# Editing an antibody Fv against a bacterial DUF3223 protein

A loop proline, preceded by a glycine, was the most distinctive residue of the site on this bacterial DUF3223 domain-containing protein. The site also included short stretches of strand and a helical surface mixing acidic and nonpolar side chains.

Target sequence: MPAKPIDLGPMHFEKKEDAVAYLHKMLHRYDLGDKVSDDDAIILRAALAHHRDAEVKVGCGITYFSVRTADFGTRCFWLNRNDGTTEKFSHKTCIYST

Starting Fv: VH: EVQLVQSGPELKKPGASVKVSCKASGYISRSLLLNWVRQAPGQGLEWMGWIITFFGEPTYADDFKGRFVFSLDTSVSTAYLQISSLKAEDTAVYYCERINYFNNWGQGTLVTVSS VL: DIQVTQSPSSLSASVGDRVTITCITSTDISKLLNWYQQKPGKVPKLLISGVSNLQPGVPSRFSGSGSGTDFTLTISSLQPEDVATYYCLQLNNGLFTFGQGTKVEIK

The two are predicted to dock like this:
Amino acid sequence: MPAKPIDLGPMHFEKKEDAVAYLHKMLHRYDLGDKVSDDDAIILRAALAHHRDAEVKVGCGITYFSVRTADFGTRCFWLNRNDGTTEKFSHKTCIYST
Amino acid sequence: EVQLVQSGPELKKPGASVKVSCKASGYISRSLLLNWVRQAPGQGLEWMGWIITFFGEPTYADDFKGRFVFSLDTSVSTAYLQISSLKAEDTAVYYCERINYFNNWGQGTLVTVSS
Amino acid sequence: DIQVTQSPSSLSASVGDRVTITCITSTDISKLLNWYQQKPGKVPKLLISGVSNLQPGVPSRFSGSGSGTDFTLTISSLQPEDVATYYCLQLNNGLFTFGQGTKVEIK
Repeated sequence: MPAKPIDLGPMHFEKKEDAVAYLHKMLHRYDLGDKVSDDDAIILRAALAHHRDAEVKVGCGITYFSVRTADFGTRCFWLNRNDGTTEKFSHKTCIYST
Repeated sequence: EVQLVQSGPELKKPGASVKVSCKASGYISRSLLLNWVRQAPGQGLEWMGWIITFFGEPTYADDFKGRFVFSLDTSVSTAYLQISSLKAEDTAVYYCERINYFNNWGQGTLVTVSS
Repeated sequence: DIQVTQSPSSLSASVGDRVTITCITSTDISKLLNWYQQKPGKVPKLLISGVSNLQPGVPSRFSGSGSGTDFTLTISSLQPEDVATYYCLQLNNGLFTFGQGTKVEIK
């Protein structure tokens, strides 16, 4: 059975698992506490747009992304909103919300 | 399937402005990415930039930062390309295009800038 | 900026010939490269996505290969309806670049 494709903005992935692997590699290129680069942020915005809770997570708008720990110490992307609030989000949930 | 229908040809004088529309119909994803691509007469394809429907924030190629503005009106599923201070060198066909595994190009909009 | 060098700029071949068109990028773009066909007077159309994935309705004589910086579009047996200009498009980092195009003609 063919795997389902997905787009992350400008990037096309024939299989969702490849998009997850791409974002996993991106996540692990950063040290904890790092700000995500402007180029990678383009892809993260596109991924977040797929998230089933995208409107709530975006809220008043996103200034930048960062890499921090989540529950139990796992590495995770975090969005940083225009009002200074922050929230974690799962790149897997971005890909598999559909 | 998404279909892209662009506005008709434009004849403009140097110094004027033009606004090309690209209406998306059918399925509209929140992550739909629309490219803008230029082709001057007898020339190759030039990528101008893109805009994502959910965020409405454009990304421009370096050569298109300035006089070129992408925008969206999500209430009518329409993307726009506005070019200000038109120059003769802006004469071209302008395409909107959806980049995913279903190839969707708009039919193109010829903008002619002539004194 | 990622530079894309497409070659040749034009070629002329006989029906049935094998035709190859190459794109070389200034940096590693993995497999983030598409191929487009534009027949005279027509809008462009996507032939191949992700280096090697043929789009629906594209004849099997078209194939793509490569990774990293070197990419090839091959037409195994050129047909009259293949007269067109072919473009590669690199897709890395969300800042795309078209090759300058390859005009294919029948001699």

Numbering runs sequentially along each chain, with binder residues marked VH or VL. All structures and binding effects were model predictions, and experiments might show otherwise. Each variant was made from the current lead and compared with it, beginning with the starting Fv, which had no reliably modelled pose.

## VH S31R, L33N and E57F

The VH edits were S to R at position 31 and L to N at 33 in CDR-H1, and E to F at 57 in CDR-H2. No original contacts could be assigned. Given these edits, the variant was expected to fall short of the current lead in binding. Its pose also remained uncertain, leaving the decline unexplained.

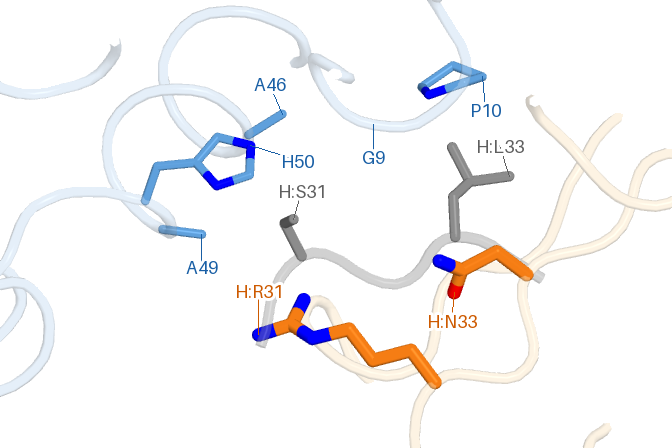
VH L33N and S31R with target G9, P10, A46, A49 and H50; old side chains are gray, new ones orange and target residues blue. Only one of the repeated predictions is pictured each time, with dashes for its possible hydrogen bonds; only those that persist from model to model count as bonds in the text.

## VH N100Q

In CDR-H3, N to Q at position 100 lengthened an amide side chain with no known partner. The edit was predicted to be unfavorable for binding. No dependable pose emerged to suggest why.

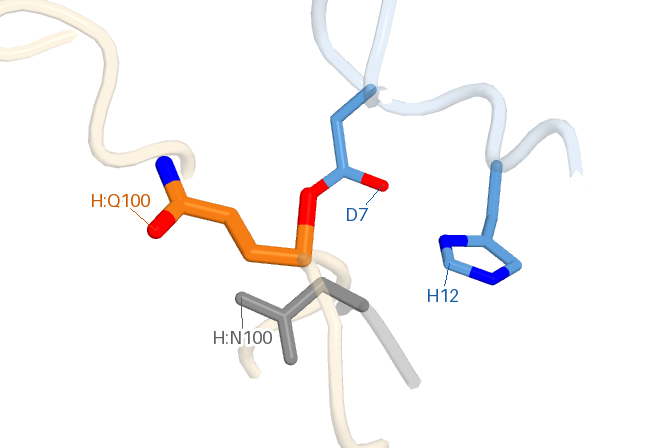
VH N100Q with target D7 and H12.

## VL N92H

N to H at position 92 replaced a CDR-L3 amide whose contacts were likewise unknown. For binding to the target, the edit was computed to be beneficial, and the variant became the current lead. The Fv now had a defined pose, with VL H92 grazing target D39. Histidine can complement a carboxylate, but so light a contact hardly explained the gain.

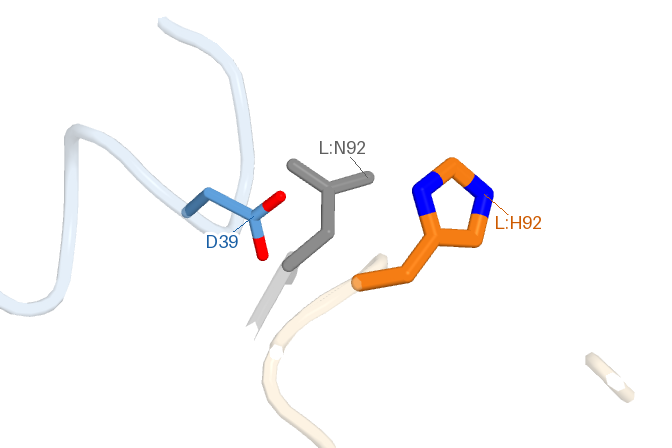
VL N92H with target D39, the old binder superposed on the new pose.

## VH F54I

F to I at position 54 altered a CDR-H2 residue lying against target A49, A54 and E55. Applied to this binder, the edit was predicted to be detrimental to binding. Isoleucine kept the same partners, so a broad ring may simply have covered this helical surface better than a branched chain.

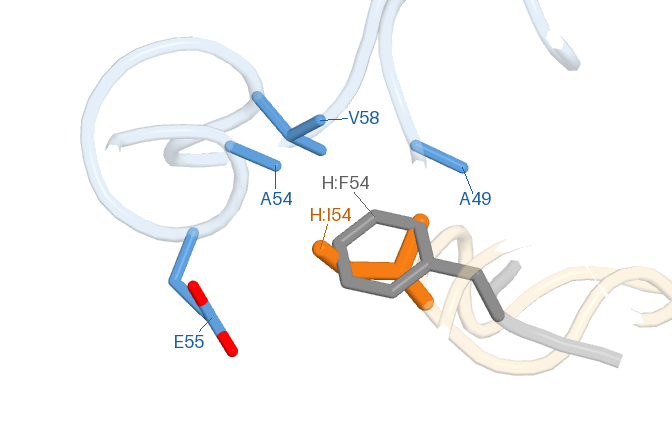
VH F54I with target A49, A54, E55 and V58.

## VH S31Y with VL N53R and N93D

S to Y at VH position 31 accompanied N to R at VL position 53 and N to D at VL position 93. VH S31 had packed against target A46 and H50 and hydrogen-bonded to H50 and the D7 backbone. VL N53 had no stable partner, while the VL N93 backbone bonded to target D39.

The variant was expected to fall far short of the current lead in binding, and its pose became uncertain. An aspartate beside target D39 could have been repelled, although no edit was tested alone.

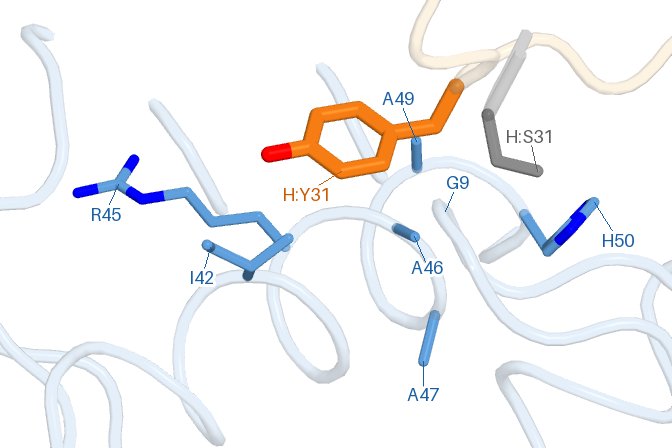
VH S31Y with target G9, I42, R45, A46, A49 and H50.

## VH S31Y, I52F and T53F

Three VH edits introduced rings: S to Y at position 31, I to F at 52 and T to F at 53. S31 had the hydrogen bonds just described, I52 only brushed target I42 and R45, and T53 made no lasting contact.

The combination was predicted to be favorable for binding and was carried forward. VH Y31 packed against target A49 and H50, and VH F52 against R45, A46 and A49, while VH F53 found no partner. Alanines leave room for rings to approach a helix, and this packing may have outweighed the loss of the serine's hydrogen bonds and of one from VH R30 to the target H51 backbone.

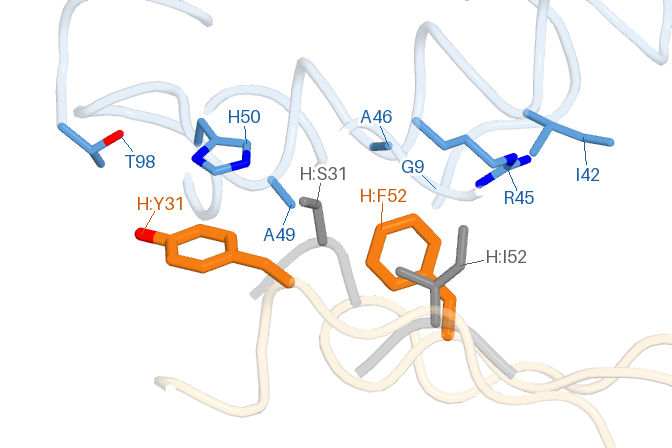
VH S31Y and I52F with target I42, R45, A46, A49 and H50.

## VH R30Y and F54L with VL F96L

The edits were R to Y at VH position 30, F to L at VH position 54 and F to L at VL position 96. VH R30 had formed a salt bridge with target E55 and a hydrogen bond to the A49 backbone. VH F54 had covered target A49, A54, E55 and V58, and VL F96 had rested on P10.

For modelled binding, the set was very harmful. VH Y30 merely packed on E55, VH L54 retained only A49 and E55, and VL L96 lost contact. Both the missing charge pair and the reduced nonpolar coverage could have contributed.

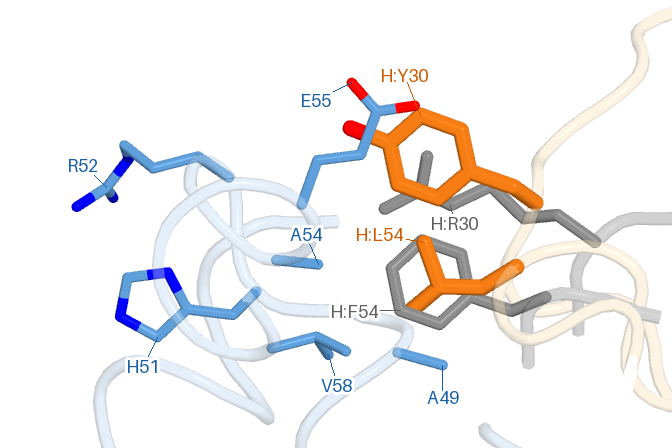
VH F54L and R30Y with target A49, A54, E55 and V58.

## VH W50D, F52Y and Y101L

This variant combined three VH edits: W to D at position 50, F to Y at 52 and Y to L at 101. The original rings had packed, respectively, on target I42, on R45, A46 and A49, and on H12. The edits were predicted to be strongly detrimental to binding, and no reliable pose remained. Placing a carboxylate against nonpolar I42 was a plausible cost, but could not be separated from the other changes.

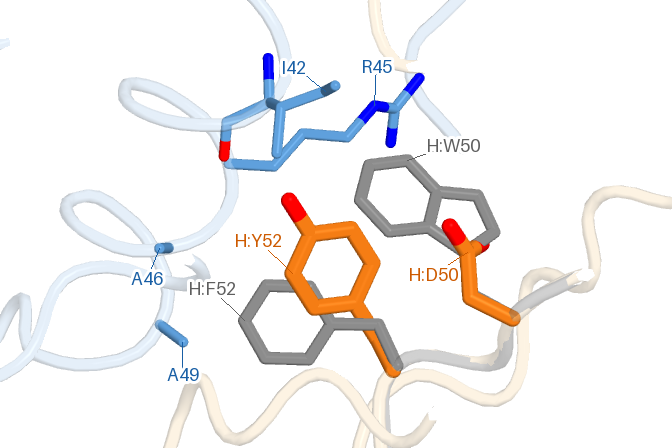
VH F52Y and W50D with target I42, R45, A46 and A49, the variant superposed on the earlier pose.

## VH F54L with VL G94H

F to L at VH position 54 was paired with G to H at VL position 94. The phenylalanine had covered the patch from target A49 to V58, and the glycine backbone had hydrogen-bonded to target D39. The variant was expected to bind far less well than the current lead, and could not be placed with confidence. Besides the loss of the ring, a side chain at VL 94 may have crowded the approach to D39.

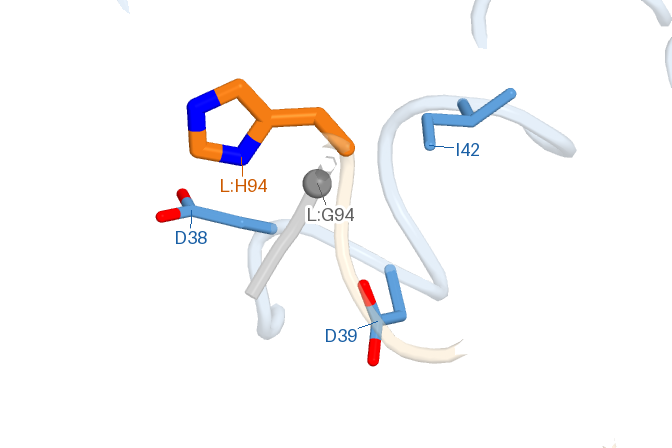
VL G94H with target D38, D39 and I42, the variant superposed on the earlier pose.

## VH R30K and Y31S

The CDR-H1 edits were R to K at position 30 and Y to S at 31. The arginine had engaged target E55 and the A49 backbone, and the tyrosine A49 and H50.

The pair was predicted to be unfavorable for binding. VH S31 hydrogen-bonded to target H50 and the D7 and G9 backbones, and VH F52 gained contact with I42. VH K30, however, only packed on A49. The new bonds apparently did not repay the loss of the ring and of arginine's ability to bridge two partners.

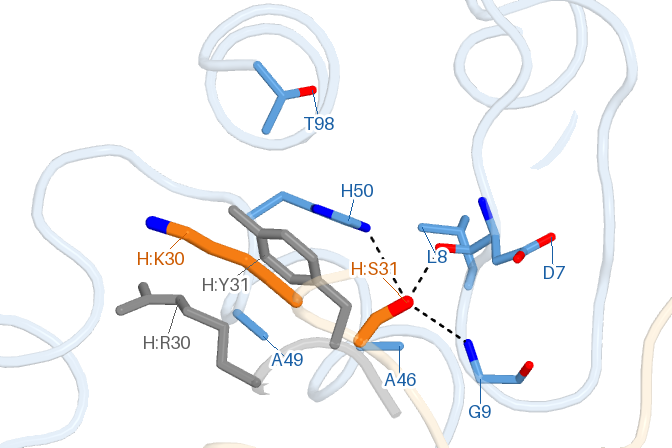
VH Y31S and R30K with target D7, G9, A46, A49 and H50.

## VH I99F with VL L33S and N53R

I to F at VH position 99 accompanied L to S at VL position 33 and N to R at VL position 53. VH I99 had only skimmed target G9 and P10, and neither VL residue had a steady partner.

For predicted binding, the combination was beneficial, and it became the current lead. VH F99 packed on target P10, VL R53 lightly touched H12, and VL S33 made no contact. VH Y101 gained a backbone-to-backbone hydrogen bond with target G9, and VH F55 reached L48. A salt bridge from VH R98 to target D7 disappeared, as did a like-charge approach of VL K31 to target R29. Aromatic rings pack well on proline, making VH F99 a plausible but unproven source of the gain.

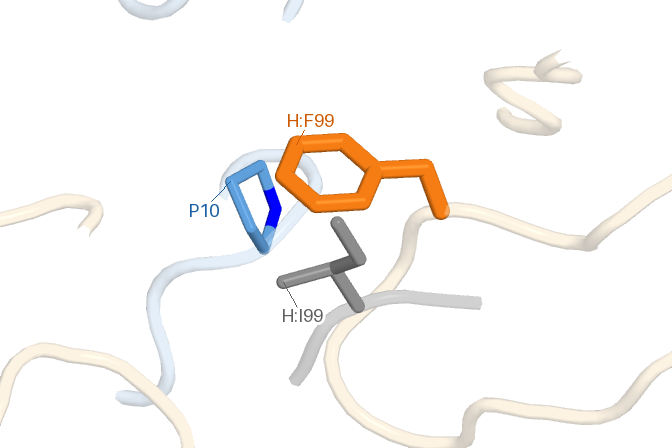
VH I99F with target P10.

## VH F55R with VL G94D

F to R at VH position 55 replaced a ring lying on target R45, L48 and V58. G to D at VL position 94 replaced the glycine bonded to target D39. Together they were predicted to be highly detrimental to binding, and the pose was no longer dependable. Each potentially brought like charges together, arginine near R45 and aspartate near D39.

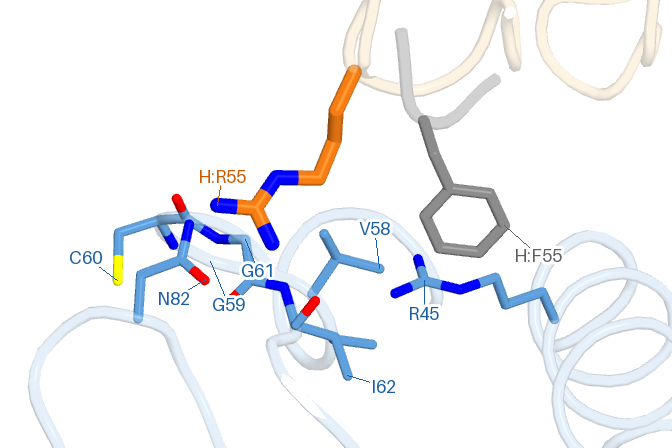
VH F55R with target R45, V58 and I62, the variant superposed on the earlier pose.

## VH F99Y and Y101H with VL L32I

The edits were F to Y at VH position 99, Y to H at VH position 101 and L to I at VL position 32. VH F99 and VL L32 had both packed on target P10, while VH Y101 lay on H12 and bonded to the G9 backbone.

Despite these modest substitutions, the variant was expected to trail the current lead in binding by a wide margin. The P10 contacts persisted, VL I32 added M11, and VH H101 packed on and hydrogen-bonded to H12. However, the G9 bond and the contact of VH F55 with L48 were lost, suggesting a poorer overall fit.

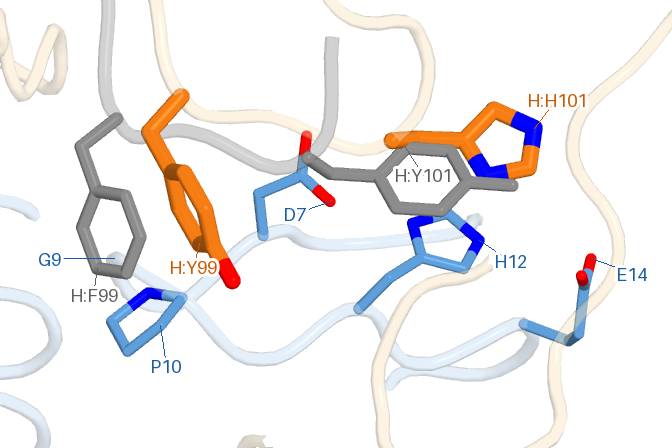
VH Y101H and F99Y with target G9, P10 and H12.

## VL L32D

L to D at position 32 altered the CDR-L1 residue resting on target P10. This single edit was predicted to be very unfavorable for binding. The aspartate made no steady contact, and the interface lost the G9 bond, VH F55 on L48 and VL L91 on I42. VL K31 again approached target R29, and the VH R98 salt bridge to D7 returned. Leucine may have supported the seating of neighboring loops in a way that a short, charged residue could not.

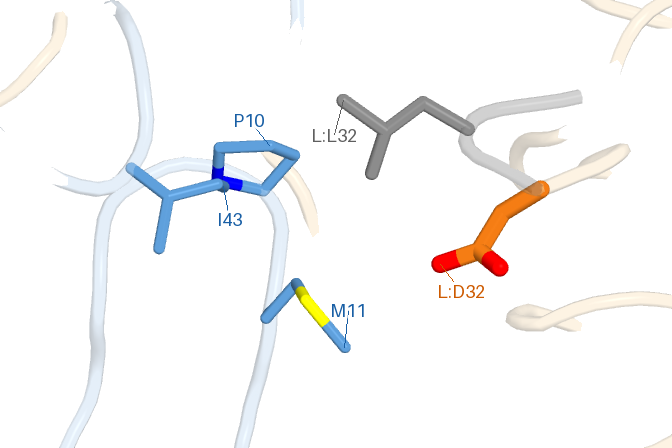
VL L32D with target P10, M11 and I43.

## VH Y31S and F55W with VL R53N

Y to S at VH position 31 and R to N at VL position 53 restored starting residues, alongside F to W at VH position 55. VH Y31 had contacted target A49 and H50, VH F55 had covered R45, L48 and V58, and VL R53 had grazed H12.

For computed binding, the set was markedly harmful. VH W55 added target I62 and a hydrogen bond to the R45 backbone, VH S31 bonded to H50 and the D7 backbone, and the VH R98 salt bridge returned. VL N53 made no contact, however, and both the G9 bond and VL L32 packing on P10 were lost. Gains elsewhere seemingly could not offset a looser hold on this loop.

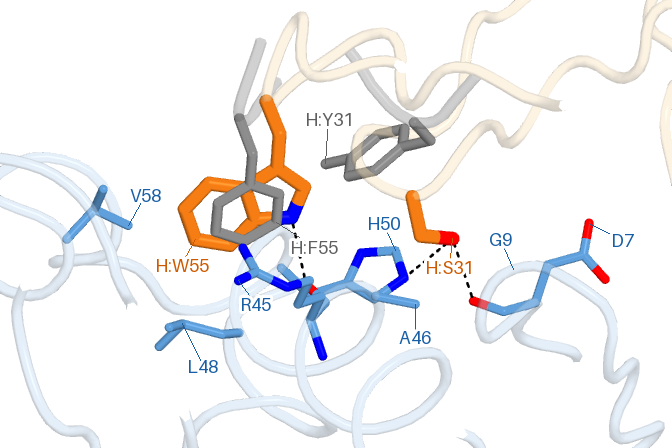
VH F55W and Y31S with target D7, R45, L48, H50 and V58.

## VH F52L with VL L32Q

F to L at VH position 52 accompanied L to Q at VL position 32. The former residues had packed on target R45, A46 and A49 and on P10, respectively.

The pair was predicted to be severely detrimental to binding. The pose shifted, with VH L52 retaining only A46 and VL Q32 contacting M11 and H12, including a hydrogen bond to the H12 backbone. VH L33 and W50 moved onto P10, but the G9 bond was lost and VL L91 left D39 and I42. The original nonpolar side chains may have helped keep the Fv in register.

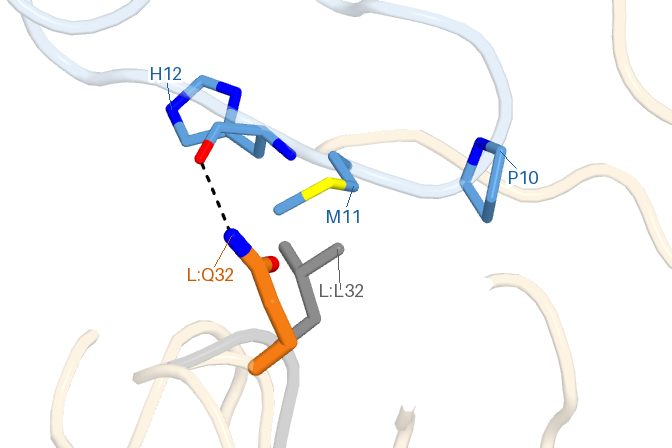
VL L32Q with target P10, M11 and H12, the old binder superposed on the new pose.

## VH F102P with VL S52N

F to P at VH position 102 replaced a CDR-H3 ring that just reached target D7. S to N at VL position 52 replaced a CDR-L2 residue with no stable partner.

Given these edits, the variant was expected to surpass the current lead in binding, and it was retained. Neither new residue made a steady contact. VH N100 gained packing on target G9, while VL L32 lost P10. Proline may have stiffened CDR-H3 usefully, but the contacts did not establish a cause.

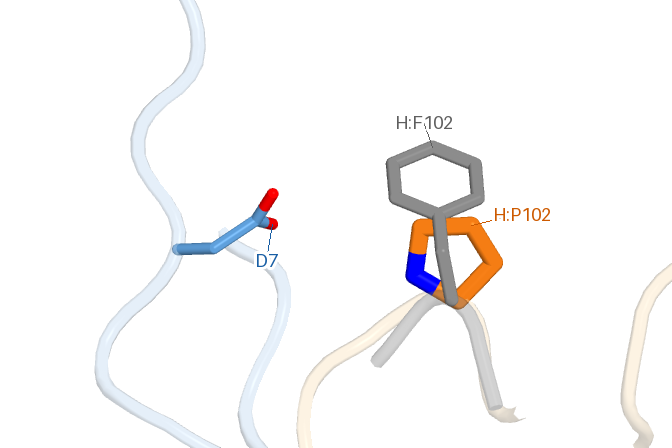
VH F102P with target D7.

## The resulting design and the target's preferences

That variant was the best overall, with a confidently modelled interface and far better predicted binding than the start. It carried VH S31Y, I52F, T53F, I99F and F102P, and VL L33S, S52N, N53R and N92H.

Final Fv: VH: EVQLVQSGPELKKPGASVKVSCKASGYISRYLLLNWVRQAPGQGLEWMGWIFFFFGEPTYADDFKGRFVFSLDTSVSTAYLQISSLKAEDTAVYYCERFNYPNNWGQGTLVTVSS VL: DIQVTQSPSSLSASVGDRVTITCITSTDISKLSNWYQQKPGKVPKLLISGVNRLQPGVPSRFSGSGSGTDFTLTISSLQPEDVATYYCLQLHNGLFTFGQGTKVEIK

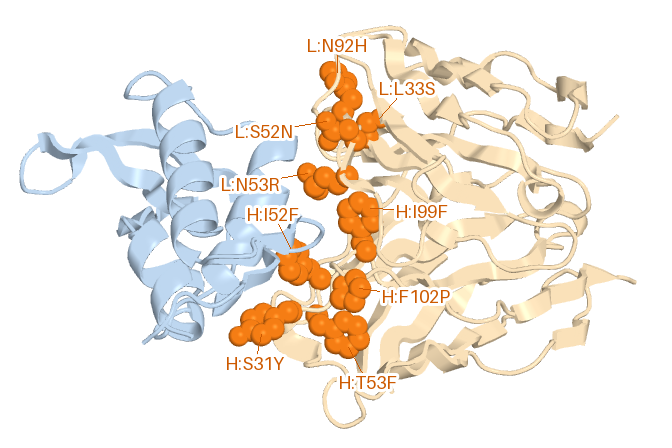
The final complex, with the target pale blue, the binder pale orange and side chains differing from the start as orange spheres.

The predictions favored aromatic coverage of the target's helical surface: VH Y31 on A49 and H50, VH F52 on R45 and A46, VH F54 across A49, A54, E55 and V58, and VH F55 on R45, L48 and V58. Arginine at VH 30 anchored the edge through E55 and the A49 backbone. Target I42 was met by nonpolar VH W50, VL L91 and VL F96.

At the proline loop, they favored phenylalanine at VH 99 against target P10, asparagine at VH 100 against G9, and tyrosine at VH 101 against D7 and H12, its backbone bonded to G9. Target D39 was held by the backbones of VL N93 and G94.

The predictions argued against acids near target D39 or I42, any tested replacement of VL G94, and aliphatic residues at VH 52 or 54. They also favored keeping VL L32, even though its direct contact did not persist. Much of this evidence came from combined edits, with only the preferences for VH F54, VH N100, VL L32 and VL H92 tested singly. Extra hydrogen bonds or salt bridges did not rescue predicted binding when aromatic packing or the G9 backbone bond was lost.